The starting design is an 85-residue minibinder with three helices, set against a DUF4314 domain-containing protein from Spirochaetota.

Target sequence: MDYECDSTLAELKKRFPAGALVELVKMEDGDSPPMGAKGEVLHVDALGTVHVLWETGSTLGIIPSVDEIRLVSEAQGGGNG

Starting binder: SIEEMKNAIFMETKLAFALLNRKVQAMDNASPEEIREIMEKLREMQEALIVLKEIVKDPEKQKELTEYMQSLAKLFLEKAEKLLQ

This is the structural model for those sequences.
């Protein structure tokens, strides 16, 4: 179980792989997308920032220690399985 | 412990770099004054990195922060140049 003071880079990359669909839950930044905005994860960088292409066109990154996102279902995809 | 304090300082510095990078990422329509403010923050972070390297002596952690700072400064200059054309 994580302590809340850090998540390892490996855990972040596993939780938020490129292509994952996320929803913005919390970000206190004047440039943030609206709360509830959807986005697609681009990558997690060496400092643990989760870079997202938001539906608004923004690519503003998520800093997990101060922001919050959640995974949404991956998709509409779906073939039959 | 001293090692826990050093790790805390390292993590706080990483957070500061990430927050500044977020401001640079949002610079697509920045005014000249906003560009100056971000440049001042970059200077402050460069000075903080010098101090941090004396505290965190792990070469891999030092290299990681240095490369991130360099990438951040490069991104800032590229965006600032385009905005001031």
């Amino acid at each position: 179980m994580d302590y809340e003071c850090d998540s390892t880079l490996a855990e972040l990359k596993k939780r938020f792989p490129a292509g994952a669909l996320v929803e913005l839950v919390k970000m206190e930044d004047g440039d943030s997308p609206p709360m509830g905005a959807k986005g697609e994860v681009l990558h997690v960088d060496a400092l643990g920032t989760v870079h997202v292409l938001w539906e608004t066109g923004s690519t503003l990154g998520i800093i997990p220690s101060v922001d919050e996102i959640r995974l949404v279902s991956e998709a509409q995809g779906g073939g039959n399985g | 412990s001293i090692e826990e304090m050093k790790n805390a300082i390292f993590m706080e510095t990483k957070l500061a770099f990430a927050l500044l990078n977020r401001k640079v990422q949002a610079m697509d329509n920045a005014s000249p004054e906003e560009i100056r403010e971000i440049m001042e923050k970059l200077r402050e972070m460069q000075e903080a990195l010098i101090v941090l390297k004396e505290i965190v002596k792990d070469p891999e952690k030092q290299k990681e922060l240095t490369e991130y700072m360099q990438s951040l400064a490069k991104l800032f200059l590229e965006k600032a140049e385009k905005l001031l054309q």

All structures and outcomes here come from computational prediction, and none has been checked by experiment.

Helix 1 supplies most of the interface. Its K14 and F17 rest against target L47, as does Y68 from helix 3. Binder L15, A18 and L19 gather around target I63, with L15 also reaching V66. Binder R22 lies against target M27, L60 and I63, forms salt bridges with D29 and D67, and hydrogen-bonds to the G61 backbone. Farther along, binder Q25 hydrogen-bonds to target H51 and the G61 backbone, and binder A26 meets target D31.

Each variant is built from, and compared with, the best design so far, called the template.

## Variant 1

Three substitutions come together: L to K at position 19 and A to S at position 26 in helix 1, and K to Q at position 41 in helix 2. Predicted affinity falls. In the template, L19 touches target I63, A26 touches target D31, and K41 has no lasting contact. The variant cannot be placed reliably on the target, so the cause stays open.

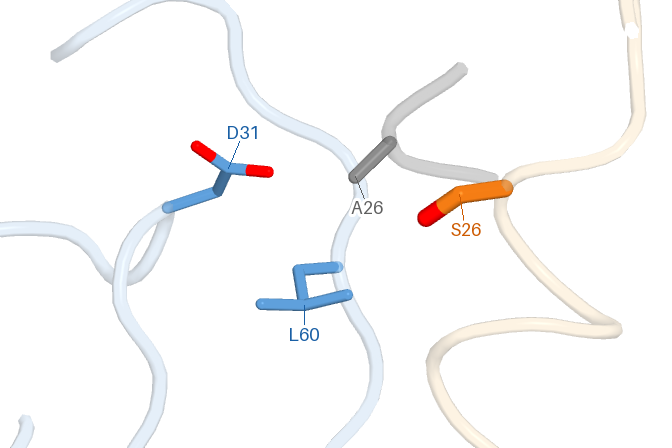
A to S at position 26 beside target D31 and L60, with the old side chain gray, the new one orange and target residues blue. Here and below, any dashes link polar atoms that lie close in one sampled model; only those that persist from model to model count as bonds in the text.

## Variant 2

Changing Y to I at position 68, in helix 3, leaves predicted affinity about level. Isoleucine keeps the tyrosine's contact with target L47 and adds one with D45. A smaller nonpolar side chain apparently serves as well as the ring, but the template retains Y68.

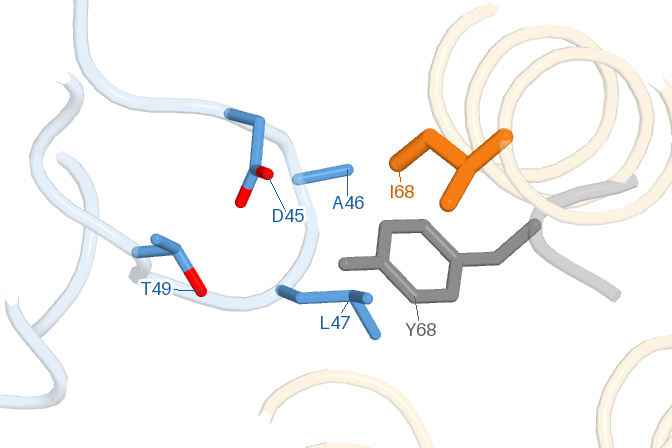
Y to I at position 68, with target D45, A46, L47 and T49.

## Variant 3

This variant pairs M to E at position 11 with Y to I at position 68. Predicted affinity hardly moves, and neither is kept. I68 again covers target L47, this time along with A46. Position 11, although on helix 1, makes no consistent target contact with either side chain.

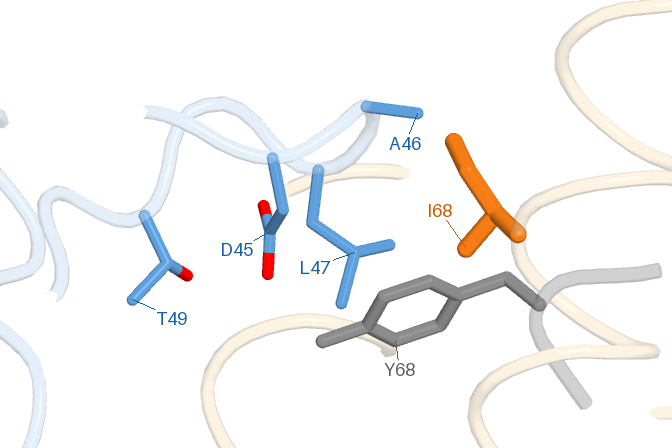
Y to I at position 68, near target D45, A46, L47 and T49.

## Variant 4

With L to V at position 19 alone, predicted affinity drops. The leucine leans on target I63, and the shorter, beta-branched valine may reach it poorly or suit the helix less well. No dependable model of the complex is available to confirm either idea.

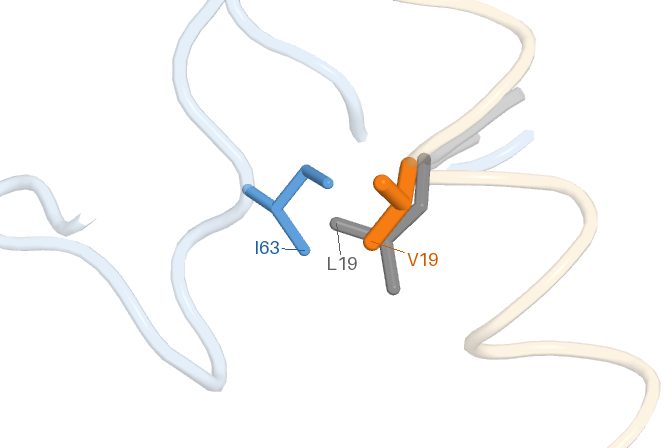
L to V at position 19, beside target I63.

## Variant 5

The substitutions are A to L at position 18, L to K at position 19 and E to K at position 37. Predicted affinity rises, and all three enter the template. Where A18 reaches only target I63, L18 spans both L47 and I63, plausibly filling the space between two nonpolar side chains. K19 still lies against target I63, as lysine's long hydrocarbon stem allows. Position 37, in helix 2, has no regular partner before or after.

The binder also shifts. Its K23 gains salt bridges with target D29 and D31, and its Q25 settles against target H51, while K14 leaves target L47 and A26 leaves target D31. The benefit cannot be assigned to one substitution, but lysine at 19 is evidently workable in this company.

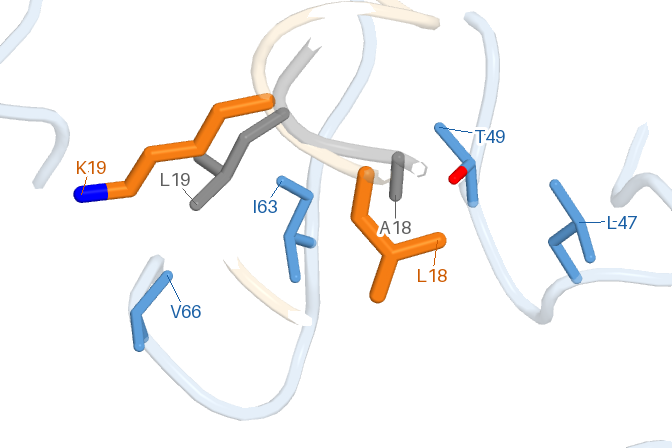
A to L at position 18 and L to K at position 19, with target L47, T49, I63 and V66.

## Variant 6

Substituting L to Y at position 15, in helix 1, lowers predicted affinity. The template's leucine now touches only target V66, whereas tyrosine reaches both V66 and I63. Binder K19, however, loses its hold on target I63. The larger ring may displace a useful neighbor, a reminder that an added contact can cost something nearby.

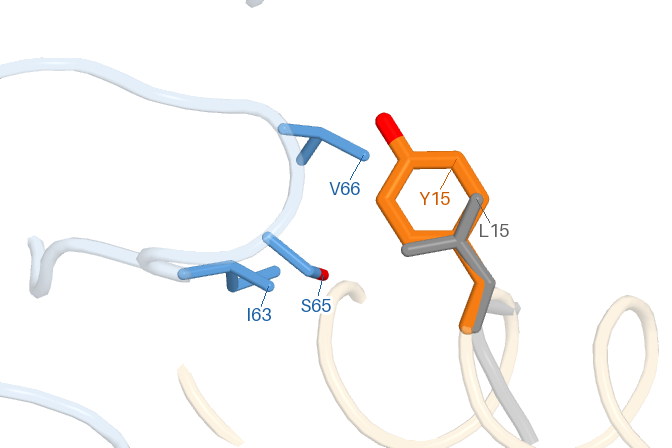
L to Y at position 15, with target I63, S65 and V66.

## Variant 7

Here L to I at position 18 accompanies A to Q at position 26, and predicted affinity falls sharply. In the template, L18 spans target L47 and I63, and A26 sits against target L60. The variant finds no convincing placement. Isoleucine branches closer to the backbone than leucine and glutamine is much larger than alanine, so either could spoil the fit.

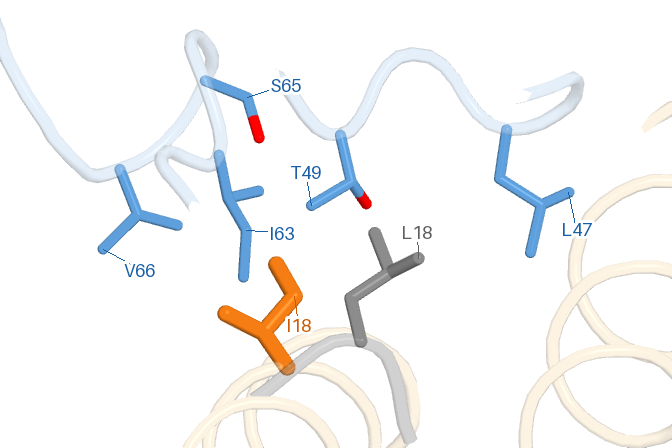
L to I at position 18, with target L47, T49, I63, S65 and V66.

## Variant 8

Combining N to R at position 21 with E to K at position 60 brings a large rise in predicted affinity, and both are carried forward. On helix 1, N21 only grazes target D45 and L47. The longer, positively charged arginine forms a salt bridge with D45 and lies against L47, suiting a spot where an acid adjoins a nonpolar side chain.

Binder K19 also gains a salt bridge with target E28, and binder R22 a hydrogen bond to that residue's backbone, although binder F17 leaves target L47. Position 60, in helix 3, has no stable contact in either form, making R21 the likelier cause, though it is not tested alone.

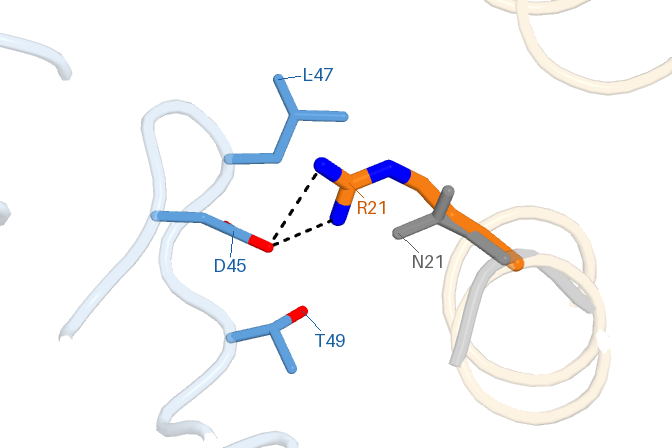
N to R at position 21, with target D45, L47 and T49.

## Variant 9

When L to I at position 18 is joined by R to Q at position 22, predicted affinity drops steeply. No reliable pose emerges. Glutamine is shorter than arginine and neutral, so it cannot reproduce R22's salt bridges with target D29 and D67. That is a plausible cost, but the leucine spanning target L47 and I63 is replaced too.

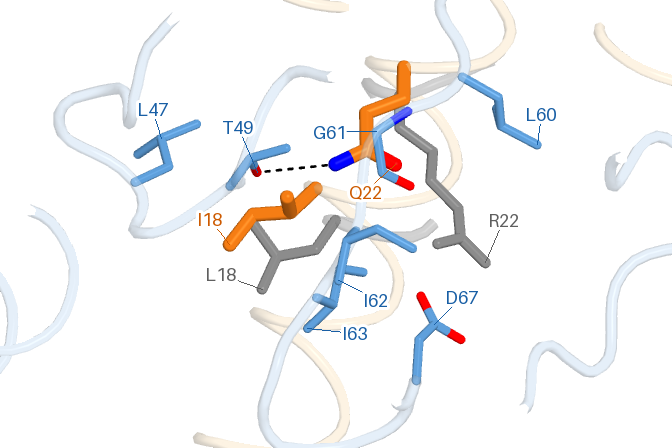
R to Q at position 22 and L to I at position 18, with target residues including L47, L60, G61, I63 and D67.

## Variant 10

This variant carries L to W at position 15 and A to V at position 26. Predicted affinity falls a long way. Both add bulk where the template already meets the target, at V66 and L60 respectively. Crowding is a reasonable guess, though the modelled complex is too uncertain to show it.

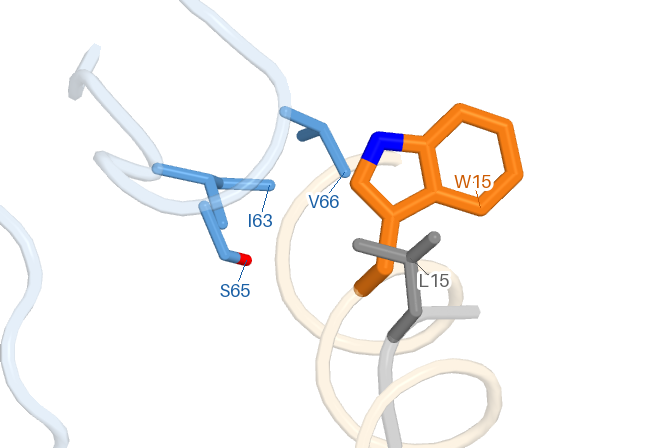
L to W at position 15, with target I63, S65 and V66.

## Variant 11

Making A to V at position 26 alongside D to H at position 28 reduces predicted affinity. V26 keeps the contact with target L60 and adds T59, while loop position 28 only brushes T59 in either form. Binder F17 returns to target L47, but binder K19 and R22 lose their bonds to target E28. Those polar interactions may be worth more than the extra packing.

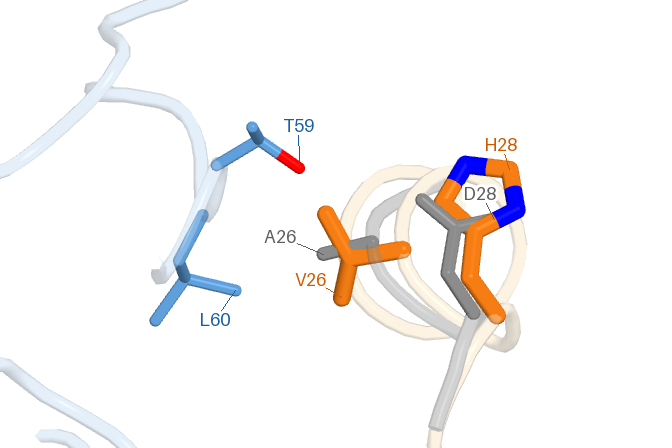
A to V at position 26 and D to H at position 28, with target T59 and L60.

## Variant 12

The changes are R to N at position 21, I to P at position 50 and A to I at position 80. The fall in predicted affinity is large. N21 gives up the salt bridge with target D45 and scarcely reaches L47. The bonds to target E28 also disappear, although binder L15 gains contact with target I63. Positions 50 and 80 have no settled target contact, but proline could disrupt helix 2, so the lost arginine may be only part of the cause.

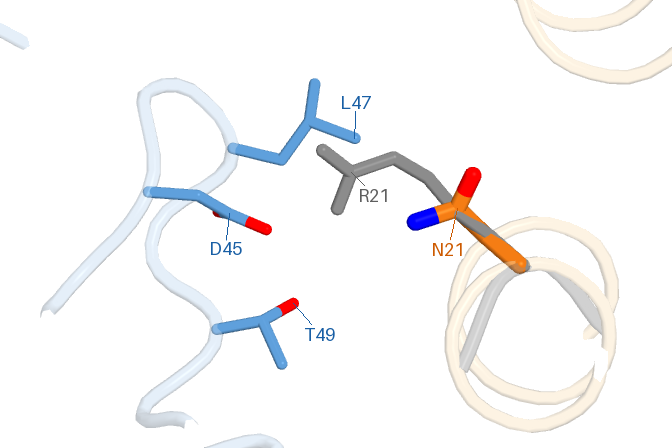
R to N at position 21, with target D45, L47 and T49.

## Variant 13

A single loop substitution, P to N at position 59, raises predicted affinity and joins the template. Neither residue consistently touches the target, so the contacts do not explain the gain.

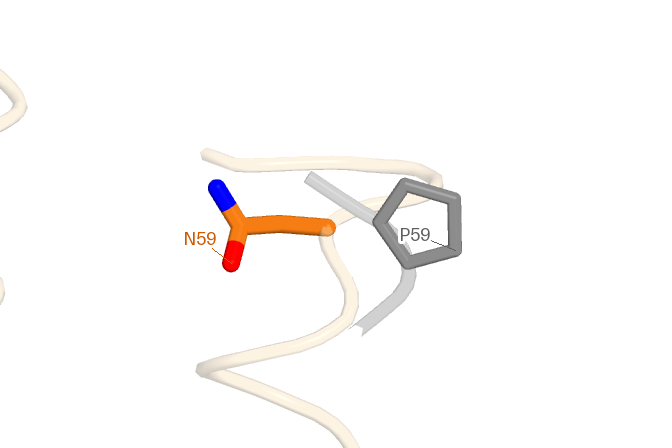
P to N at position 59, with no target residue near enough to be drawn.

## Variant 14

After Y to H at position 68, predicted affinity declines. Histidine still touches target L47, but the binder moves. Its K19 loses target E28 and I63, and its R21 trades packing against target L47 for a hydrogen bond to T49. Binder K14 bonds to the backbone of target L47, and binder F17 rests on that residue again. Since isoleucine is tolerated in the starting design, position 68 may need nonpolar character more than a ring.

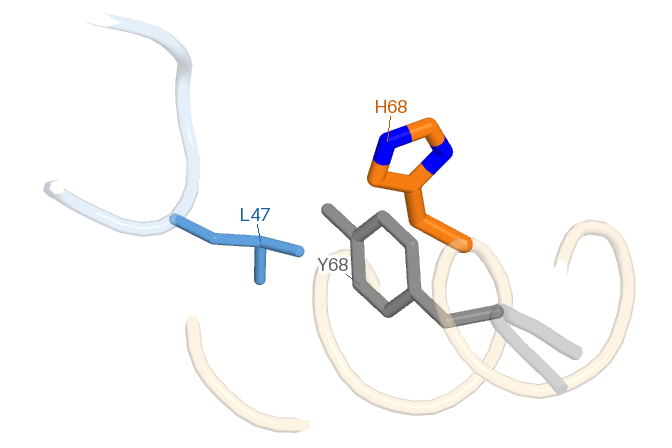
Y to H at position 68, beside target L47.

## Variant 15

Two side chains shrink, L to V at position 15 and A to G at position 26, and predicted affinity falls heavily. V15 still meets target V66, but G26 loses target L60, and binder R21 comes off target L47. New contacts from binder E3, K6 and N7 to target Y3 do not compensate. Glycine removes a packing methyl group and tends to loosen helices, though the valine may share responsibility.

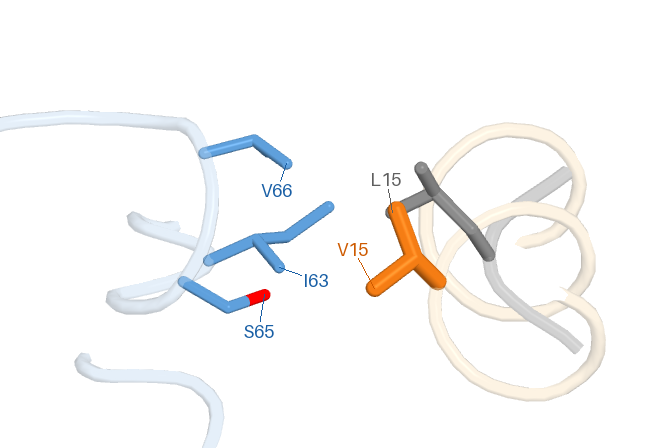
L to V at position 15, with target I63, S65 and V66.

## Variant 16

Helix 1 receives L to F at position 18, R to Q at position 21 and Q to E at position 25. Predicted affinity plunges, and the binder's placement becomes uncertain. Phenylalanine may be too bulky between target L47 and I63, and glutamine cannot form the salt bridge with target D45. Glutamate, replacing the residue against target H51, brings negative charge toward an already acidic site. These effects cannot be separated.

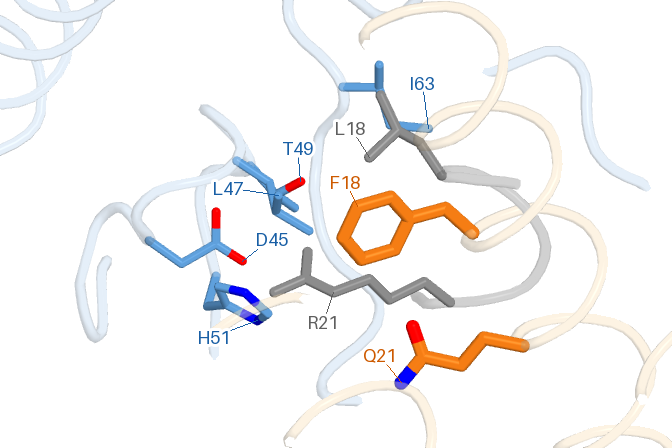
L to F at position 18 and R to Q at position 21, with target D45, L47, T49, H51 and I63.

## Variant 17

With R to Q at position 21 and K to E at position 61, predicted affinity goes down. Q21 merely skims target D45, T49 and H51, in place of arginine's salt bridge and packing, while position 61 in helix 3 has no persistent contact. The binder shifts, bringing K14 and F17 to target L47 and R22 against target D29, but losing the bonds to target E28 and K19's contact with target I63. This again suggests that length and positive charge matter at position 21.

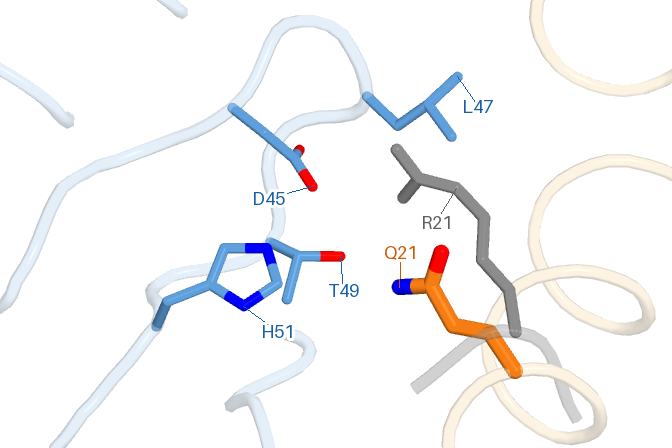
R to Q at position 21, with target D45, L47, T49 and H51.

## The final design

The best design overall is variant 13: SIEEMKNAIFMETKLAFLKLRRKVQAMDNASPEEIRKIMEKLREMQEALIVLKEIVKDNKKQKELTEYMQSLAKLFLEKAEKLLQ

Its predicted affinity is far above the starting design's, and its interface is modelled with confidence. It carries A to L at position 18, L to K at 19, N to R at 21, E to K at 37, P to N at 59 and E to K at 60.

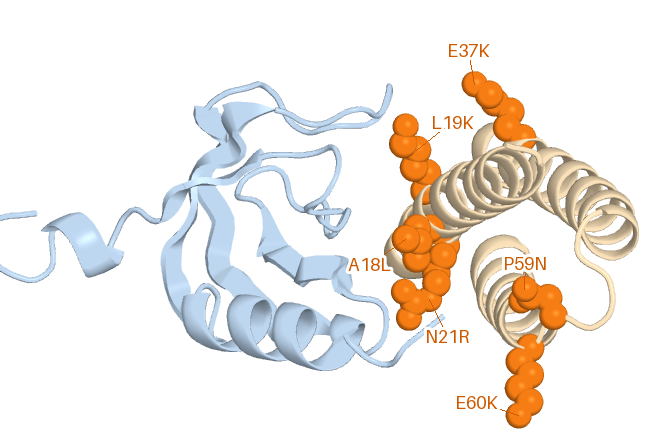
The final complex, with the target pale blue, the binder pale orange and side chains that differ from the start as orange spheres.

For this target, the predictions favor a helix that covers a nonpolar patch and reaches the surrounding acids with long, positive side chains. Binder R21 pairs with target D45, R22 with D29 and D67, K19 with E28, and K23 with D29 and D31. Binder E34 remains near the like-charged target D31, a possible repulsion that no variant tests.

On the nonpolar patch, they favor leucine at binder position 18, spanning target L47 and I63, and leucine at 15 against target V66. Alanine at 26 fits against target L60, glutamine at 25 rests on target H51, and tyrosine or possibly isoleucine at 68 covers target L47.

Single substitutions argue against tyrosine at 15, valine at 19 and histidine at 68. With less certainty, because the changes come in combinations, the predictions also disfavor isoleucine or phenylalanine at 18, tryptophan or valine at 15, a larger or smaller residue at 26, and the loss of either arginine at 21 or 22.